# Side-chain preferences of a minibinder for a clostridial zinc ribbon protein

## The target and its site

The target was a zinc ribbon domain-containing protein from Clostridia, and the sequence used may represent only one domain of it.

Target sequence: MDNEKIKEQFEKGIKYKGIGFLLILLSPGPMALLKGSVKYILASIIFGIGVYFERQYKCPVCGHVFDPRVKSKELTYCSNCGKKLQ

The site was a mostly helical, largely hydrophobic surface with charged residues around its edges. The binder was a 92-residue miniprotein that faced it with three helices.

Starting design: WKILKIILRFEIKAMKKKLEELEEEKEKEKKKKGKKKGERDEEIKMDLAFFRFNLEIARDRAPGMRDDMPPEMRELVEENMDLMEKIVEALA

Folding the sequences together gives this model.
């Protein structure tokens, strides 16, 4: 990939991390609205989808998944392969 | 982002209703003696564990997300976490 493509893919990963975080915040919704065992099932599904989106916070070159706690501004280079991300 | 804000506002309203229900339930228990334990205590423990876990994850992730979200979204996220903390306290 060229440098412009890498930057585009990394920026998409940042967006997906945001979506994943919001889905995790939304997973208590079924727990608040429903009763019985079905609430645990739905909450787990939403939480799992959120985790999937958080894992899109990765290097587009090597596929190393970054810690979601690390601010995107601090990731100029991939910690695994060293490729410039932004 | 519009759709996510609407869903988050809806969840915040649902969590406020749940908190009110839990607080009313606690007051009824204080007025009654000999209330049975069992299935209810197990459900409360499971709910408490889930809300505590989710709150811990949310507070851990939120600082890294703060600069990446609009101010209105930041306010909703903070309100969600505050409500979740209150629900944990009500369940404990």
């Amino acid at each position: 990939m060229d440098n412009e493509k890498i930057k585009e893919q990394f920026e998409k990963g940042i967006k997906y991390k945001g979506i994943g975080f919001l889905l995790i915040l939304l997973s208590p919704g079924p727990m608040a609205l429903l009763k019985g065992s079905v609430k645990y099932i739905l909450a787990s599904i939403i939480f799992g989808i959120g985790v999937y989106f958080e894992r899109q916070y990765k290097c587009p070159v090597c596929g190393h998944v970054f810690d979601p706690r690390v601010k995107s501004k601090e990731l100029t280079y991939c910690s695994n392969c060293g490729k410039k991300l932004q | 982002w519009k759709i996510l804000k609407i869903i988050l506002r809806f969840e915040i309203k649902a969590m406020k209703k749940k908190l009110e229900e839990l607080e009313e339930e606690k007051e009824k228990e204080k007025k009654k003696k000999g209330k049975k334990k069992g299935e209810r205590d197990e459900e409360i423990k499971m709910d408490l564990a889930f809300f505590r876990f989710n709150l811990e994850i949310a507070r851990d992730r939120a600082p890294g997300m703060r600069d990446d979200m609009p101010p209105e979204m930041r306010e909703l996220v903070e309100e969600n976490m505050d409500l979740m903390e209150k629900i944990v306290e009500a369940l404990a």

All structures were computer models, and every effect on binding was predicted from them rather than measured. Each step applied substitutions to the reference, meaning the best design so far, and was compared with it. Substitutions always refer to the binder.

## Helices 1 and 2

Step 1 combined M46L and N54M, and the predicted effect was neutral. L46 lay against target Y40, as methionine had. M54 gave up the asparagine's hydrogen bonds to target S27 and the I24 backbone but touched S27 and P28, which binder F50 no longer reached. Nonpolar contact may have offset the lost bonds. The starting design remained the reference.

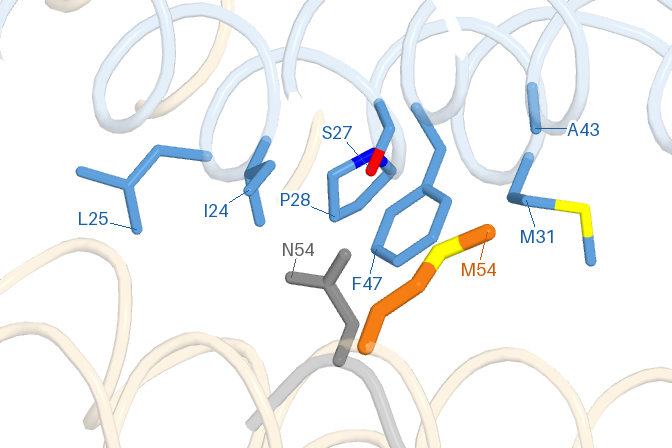
N54M is shown with the old side chain in gray, the new one in orange and target residues, including I24, S27 and P28, in blue. These views use one predicted model apiece and draw its polar contacts as dashes; some don't hold up in repeat predictions, and the text doesn't count them.

With M46R and F50I in step 2, predicted binding again stayed level, and neither was kept. R46 still rested on target Y40. The smaller I50 retained target M31 and reached Y40, but left S27, P28 and A43, suggesting some latitude in how this surface was covered.

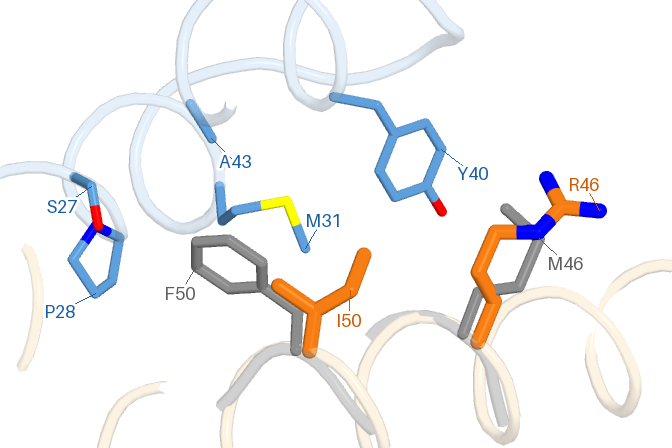
F50I and M46R are shown with target S27, P28, M31, Y40 and A43.

Step 3, R61L, made no appreciable predicted difference and was set aside. Leucine on helix 2 kept the arginine's contacts with target F21 and P68 and added R69. Salt bridges disappeared between position 61 and target E54, and between binder D60 and target R69. Such peripheral ion pairs may contribute little because water competes for them.

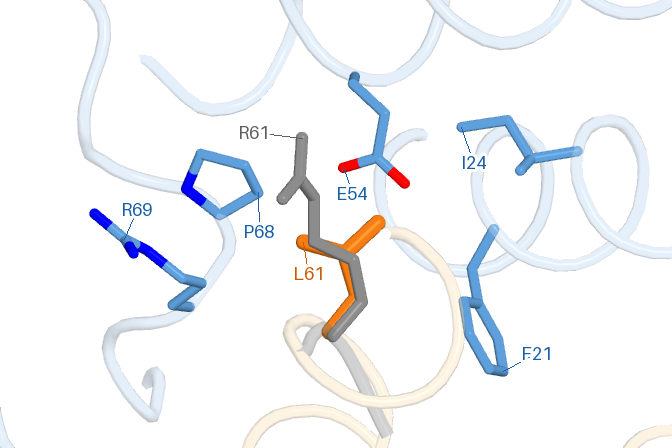
R61L is shown with target F21, E54, P68 and R69.

Step 4 introduced W1R, L8Y, M15Q and D47L, a variant that was predicted to bind worse and was discarded. R1 lost the tryptophan's contact with target L22, whereas Y8 extended from target L26 to L22 and L25. Position 15 stayed marginal. L47 still met target M31 but could not form the aspartate's salt bridge to K39 or hydrogen bond to Y40. The losses at positions 1 and 47 were plausible causes, though neither was isolated here.

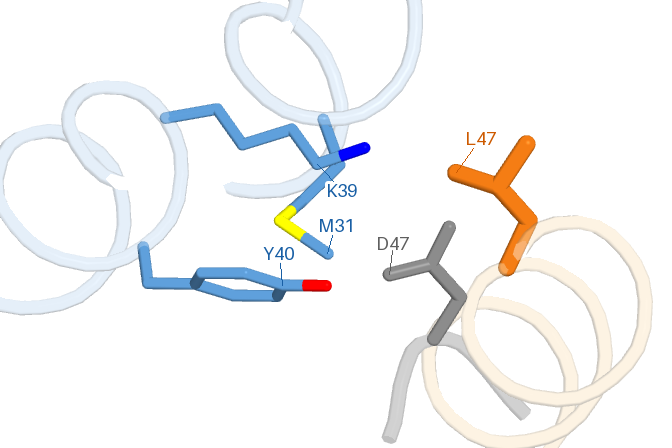
D47L is shown with target M31, K39 and Y40.

## Helix 3 and the rim of the site

In step 5, M73L and M84I left predicted binding about the same, and the reference stood. The methionines on helix 3 had rested on target L22 and P28, respectively, and their shorter, branched replacements only grazed the target. Those contacts apparently contributed little.

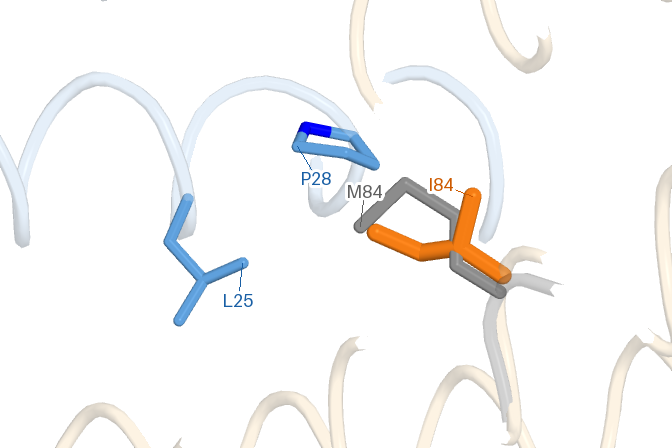
M84I is shown with target L25 and P28.

The predicted effect of M65V, in step 6, was also negligible, and it was not retained. Valine, near the end of helix 2, touched target K17 and F21 but no longer G18. The backbone of binder G64 gained a hydrogen bond to K17, possibly compensating.

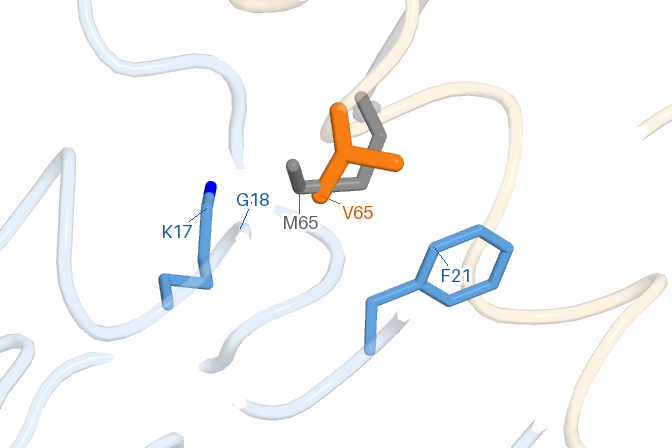
M65V is shown with target K17, G18 and F21.

Step 7 tested A58D, which was predicted to bind about as well as the reference and was dropped. Alanine had only brushed target F21 and L25, while aspartate lay against L25. Binder L8 also reached L25, and binder I57 left target I24. A charge beside a leucine is usually unfavorable, and the contacts did not explain why it was tolerated.

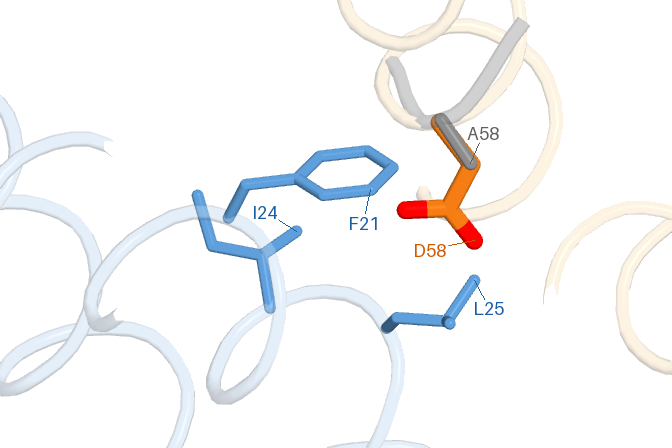
A58D is shown with target F21, I24 and L25.

R61Y and D68S followed in step 8, with no clear predicted change, so neither was adopted. Y61 contacted target F21, E54, P68 and R69, without the arginine's salt bridge. S68 formed a hydrogen bond to the backbone of target I14, which aspartate had scarcely approached. Binder I57, D60 and M65 each lost contact area, so gains and losses may have cancelled.

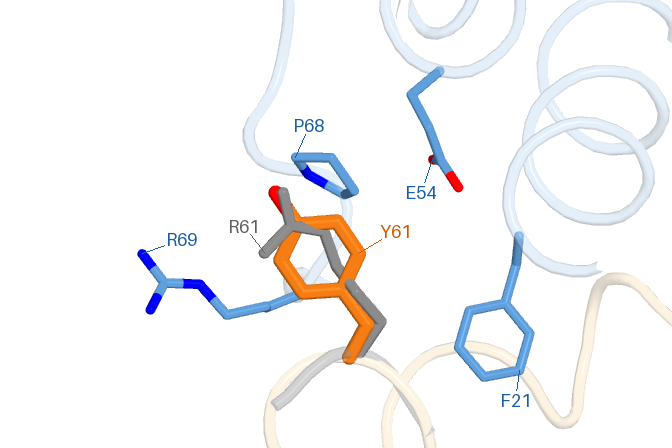
R61Y is shown with target F21, E54, P68 and R69.

Step 9 paired A14V with D60A. The predicted effect was neutral, leaving the starting design in place. The larger V14 on helix 1 added target A32 to the existing L33 contact, while A60 gave up the salt bridge to target R69. Either both effects were small or they balanced.

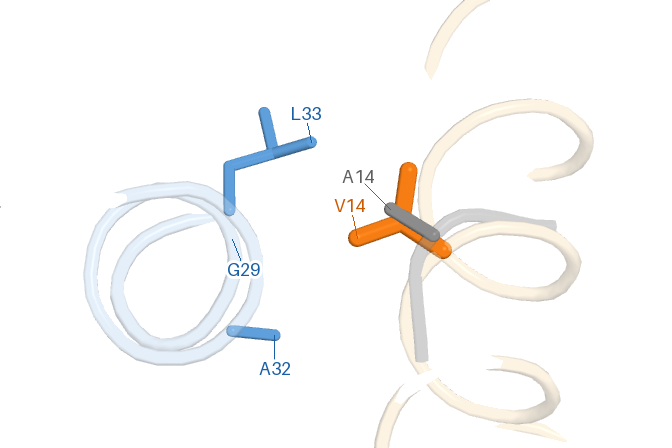
A14V is shown with target G29, A32 and L33.

## Along helix 2

Step 10 made the single substitution N54F, and the design was predicted to bind better. Phenylalanine sacrificed the hydrogen bonds to target I24 and S27 but spanned S27, P28, A43 and F47. Binder F50 shifted from S27, P28 and A43 toward Y40, binder I57 reached target F47, and binder D67 paired with target K71. The ring probably filled the hollow between the target's helices better than asparagine, or the methionine of step 1, neither of which had reached A43 or F47. This design became the reference.

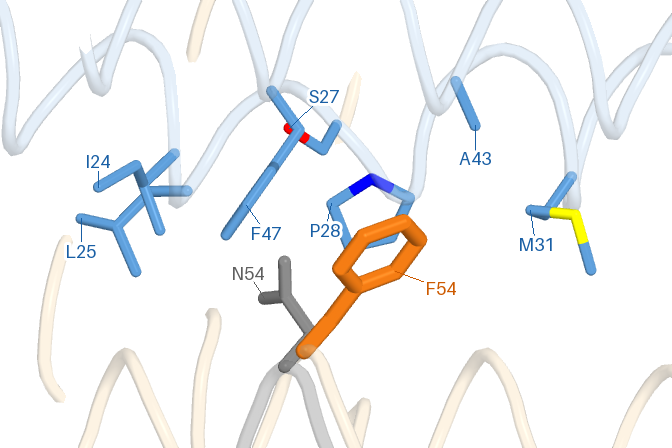
N54F is shown with target I24, S27, P28, A43 and F47.

In step 11, D47G had a negative predicted effect and was rejected. Without a side chain, position 47 lost the salt bridge to target K39, the hydrogen bond to Y40 and most of its contact with M31 and Y40. More distant interactions, including that of binder D67 with target K71, also disappeared. Glycine's poor helix propensity may have added to the cost.

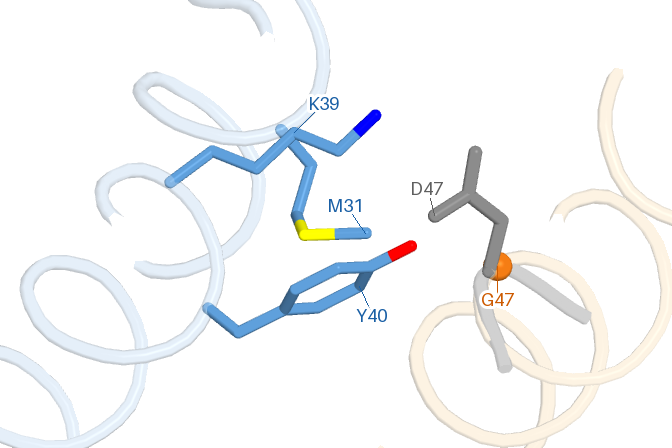
D47G is shown with target M31, K39 and Y40.

Step 12 brought together R61L, M65S, M69F and V77I. The combination was predicted to bind better, and all four were carried forward. L61 kept target F21 and P68 without the E54 salt bridge, and S65 touched only F21. F69, in the loop after helix 2, extended from target F21 to G18 and L22, while I77 on helix 3 added L22 to its contacts with F21 and L25. Binder W1 reached G18, and binder D68 and the G64 backbone engaged target K17. Fuller enclosure of F21 and L22 was a plausible explanation, but no single substitution could be credited, and R61L alone had earlier been neutral.

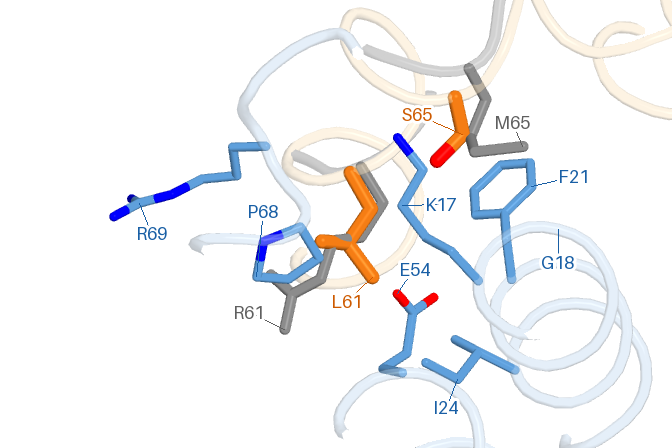
R61L and M65S are shown with target K17, G18, F21, E54 and P68.

The step 13 variant, carrying E43M, F54N, S65Y and D67Q, was predicted to bind far worse and was abandoned. M43 and Q67 lost salt bridges to target K39 and K71, respectively, with Q67 touching target K73 instead. N54 recovered its hydrogen bonds but withdrew from target A43 and F47. Y65 added contacts with target K17 and G18 and a hydrogen bond to target E54, evidently too little to compensate. Removing the ring at position 54 probably contributed, although the other changes may have shared the cost.

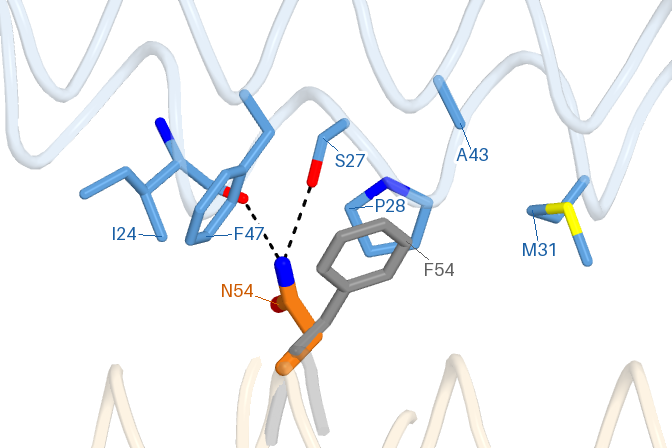
F54N is shown with target I24, S27, P28, A43 and F47.

Step 14 consisted of D47I alone, and its predicted effect was strongly negative, so the aspartate stayed. Isoleucine touched target M31 and K39 but offered no charge for K39 and no hydrogen bond for Y40. Together with the glycine and leucine variants, this suggested that the position needed the carboxylate's polar interactions, which nonpolar bulk could not replace.

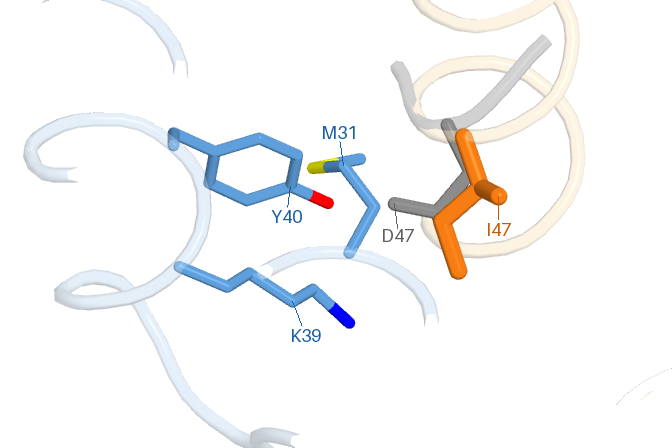
D47I is shown with target M31, K39 and Y40.

F54N and S65V, in step 15, gave a design predicted to bind worse, and the reference was unchanged. V65 added target K17 to its F21 contact. N54 again traded target A43 and F47 for hydrogen bonds, while binder F50 left target Y40 and binder I57 left F47. Since valine at position 65 had been tolerated in step 6, loss of the phenylalanine was the likelier cause.

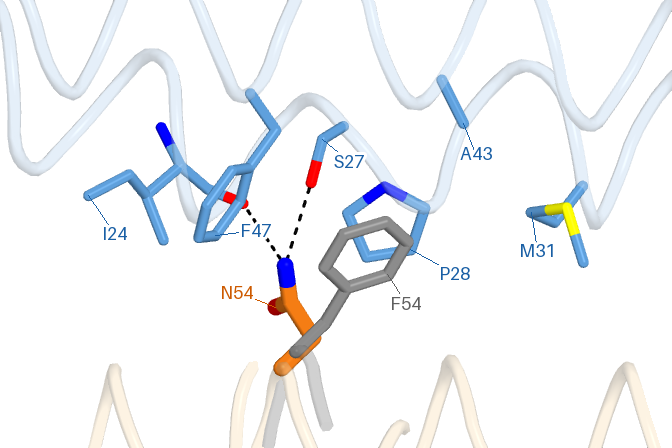
F54N is shown with target I24, S27, P28, A43 and F47.

## Helices 1 and 3

For E11T with M84Q, in step 16, the predicted effect was negative, and the pair was not kept. The shorter T11 still touched target L26 but lost G29, including the glutamate's hydrogen bond to its backbone. Q84 kept target P28 and bonded to the L25 backbone, as binder N80 ceased to do so. Binder W1 also left target G18 and I19. This step could not separate the two substitutions.

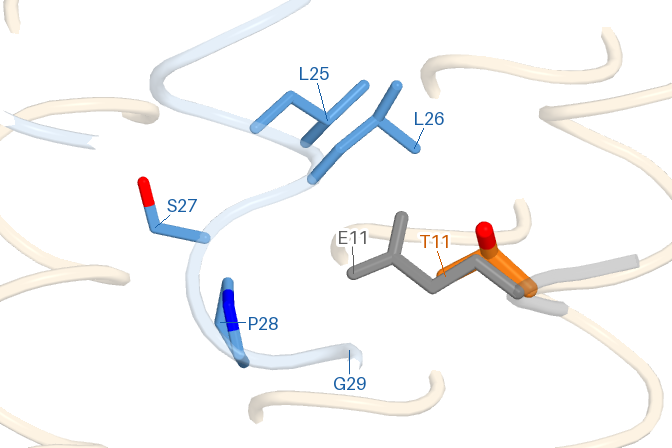
E11T is shown with target L26, P28 and G29.

Step 17 combined L4M with M84Q, yielding a design that was predicted to bind better and became the reference. M4 lay against target L22 and Q84 against P28, as their predecessors had. Binder M81 gained target L25, while binder D47 sat less closely against Y40 but kept its hydrogen bond. These small shifts did not clearly explain the gain, and neither substitution was tested alone.

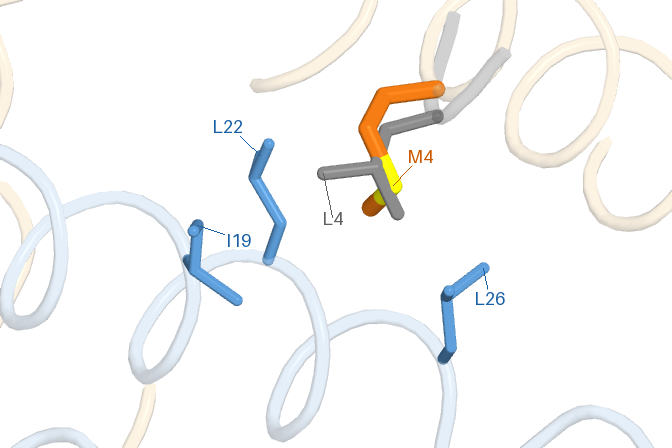
L4M is shown with target I19, L22 and L26.

With E11T and E75D in step 18, the design was predicted to bind worse, and both were discarded. Position 75 made no consistent contact with the target in either form. T11 again lost the hydrogen bond to the target G29 backbone, which new contacts from binder M15 to target P28 and A32 apparently did not offset. Read alongside step 16, this implicated the threonine, probably because it was too short to reach G29.

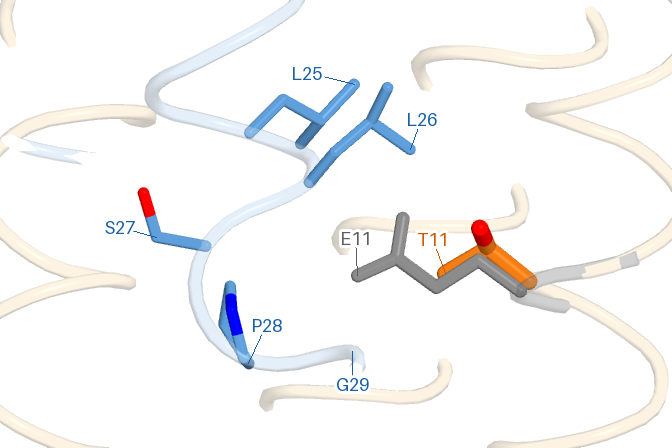
E11T is shown with target L26, P28 and G29.

In step 19, M81F had a negative predicted effect, and methionine was retained. The ring kept target L25 and added F21, while the hydrogen bond to the L25 backbone passed from binder N80 to Q84. The contacts gave no clear reason for the decline, although a rigid ring may have crowded this part of helix 3.

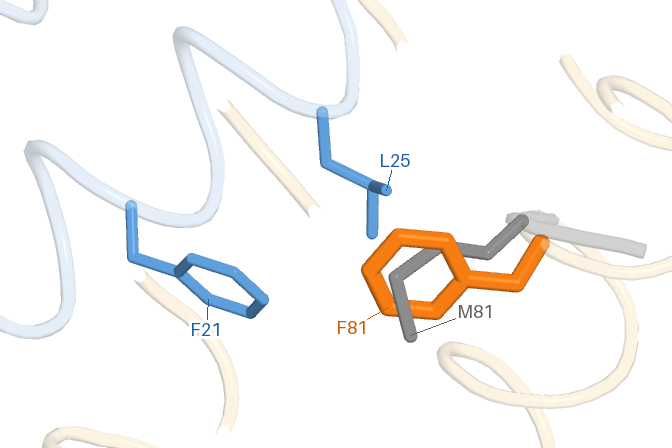
M81F is shown with target F21 and L25.

## The resulting complex

The best design overall was that of step 17, carrying L4M, N54F, R61L, M65S, M69F, V77I and M84Q. It was predicted to bind far better than the starting design, and its interface was modelled with confidence.

Final design: WKIMKIILRFEIKAMKKKLEELEEEKEKEKKKKGKKKGERDEEIKMDLAFFRFFLEIARDLAPGSRDDFPPEMRELIEENMDLQEKIVEALA

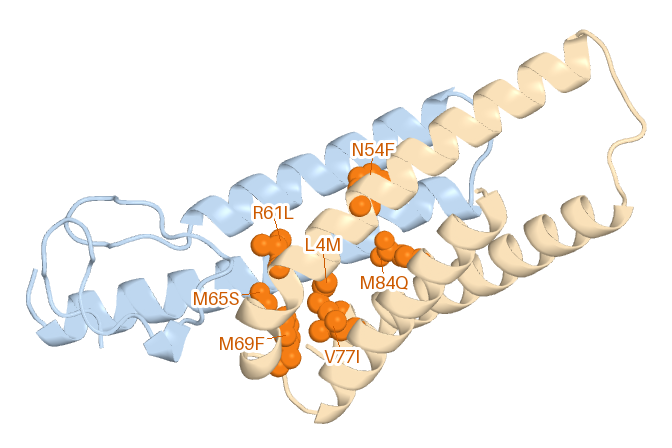
The whole final complex is shown with the target in pale blue, the binder in pale orange and the side chains that differ from the start as orange spheres.

## What the target wants from a binder

The predictions favored a hydrophobic center flanked by specific polar anchors. Binder position 54 was best served by an aromatic ring reaching target A43 and F47. Position 47 called for aspartate, facing target K39 and Y40, and position 11 appeared to need glutamate's reach to the target G29 backbone. Nonpolar coverage of target F21, L22 and L25 was also favored, with F69 and I77 introduced as part of a group. M4 and Q84 were supported only as a pair.

Binder positions 46, 50, 58, 60 and 61 tolerated the replacements tried, and the salt bridges to target E54 and R69 appeared dispensable. The predictions argued against glycine or aliphatic residues at position 47, a return to asparagine at 54, threonine at 11 and phenylalanine at 81.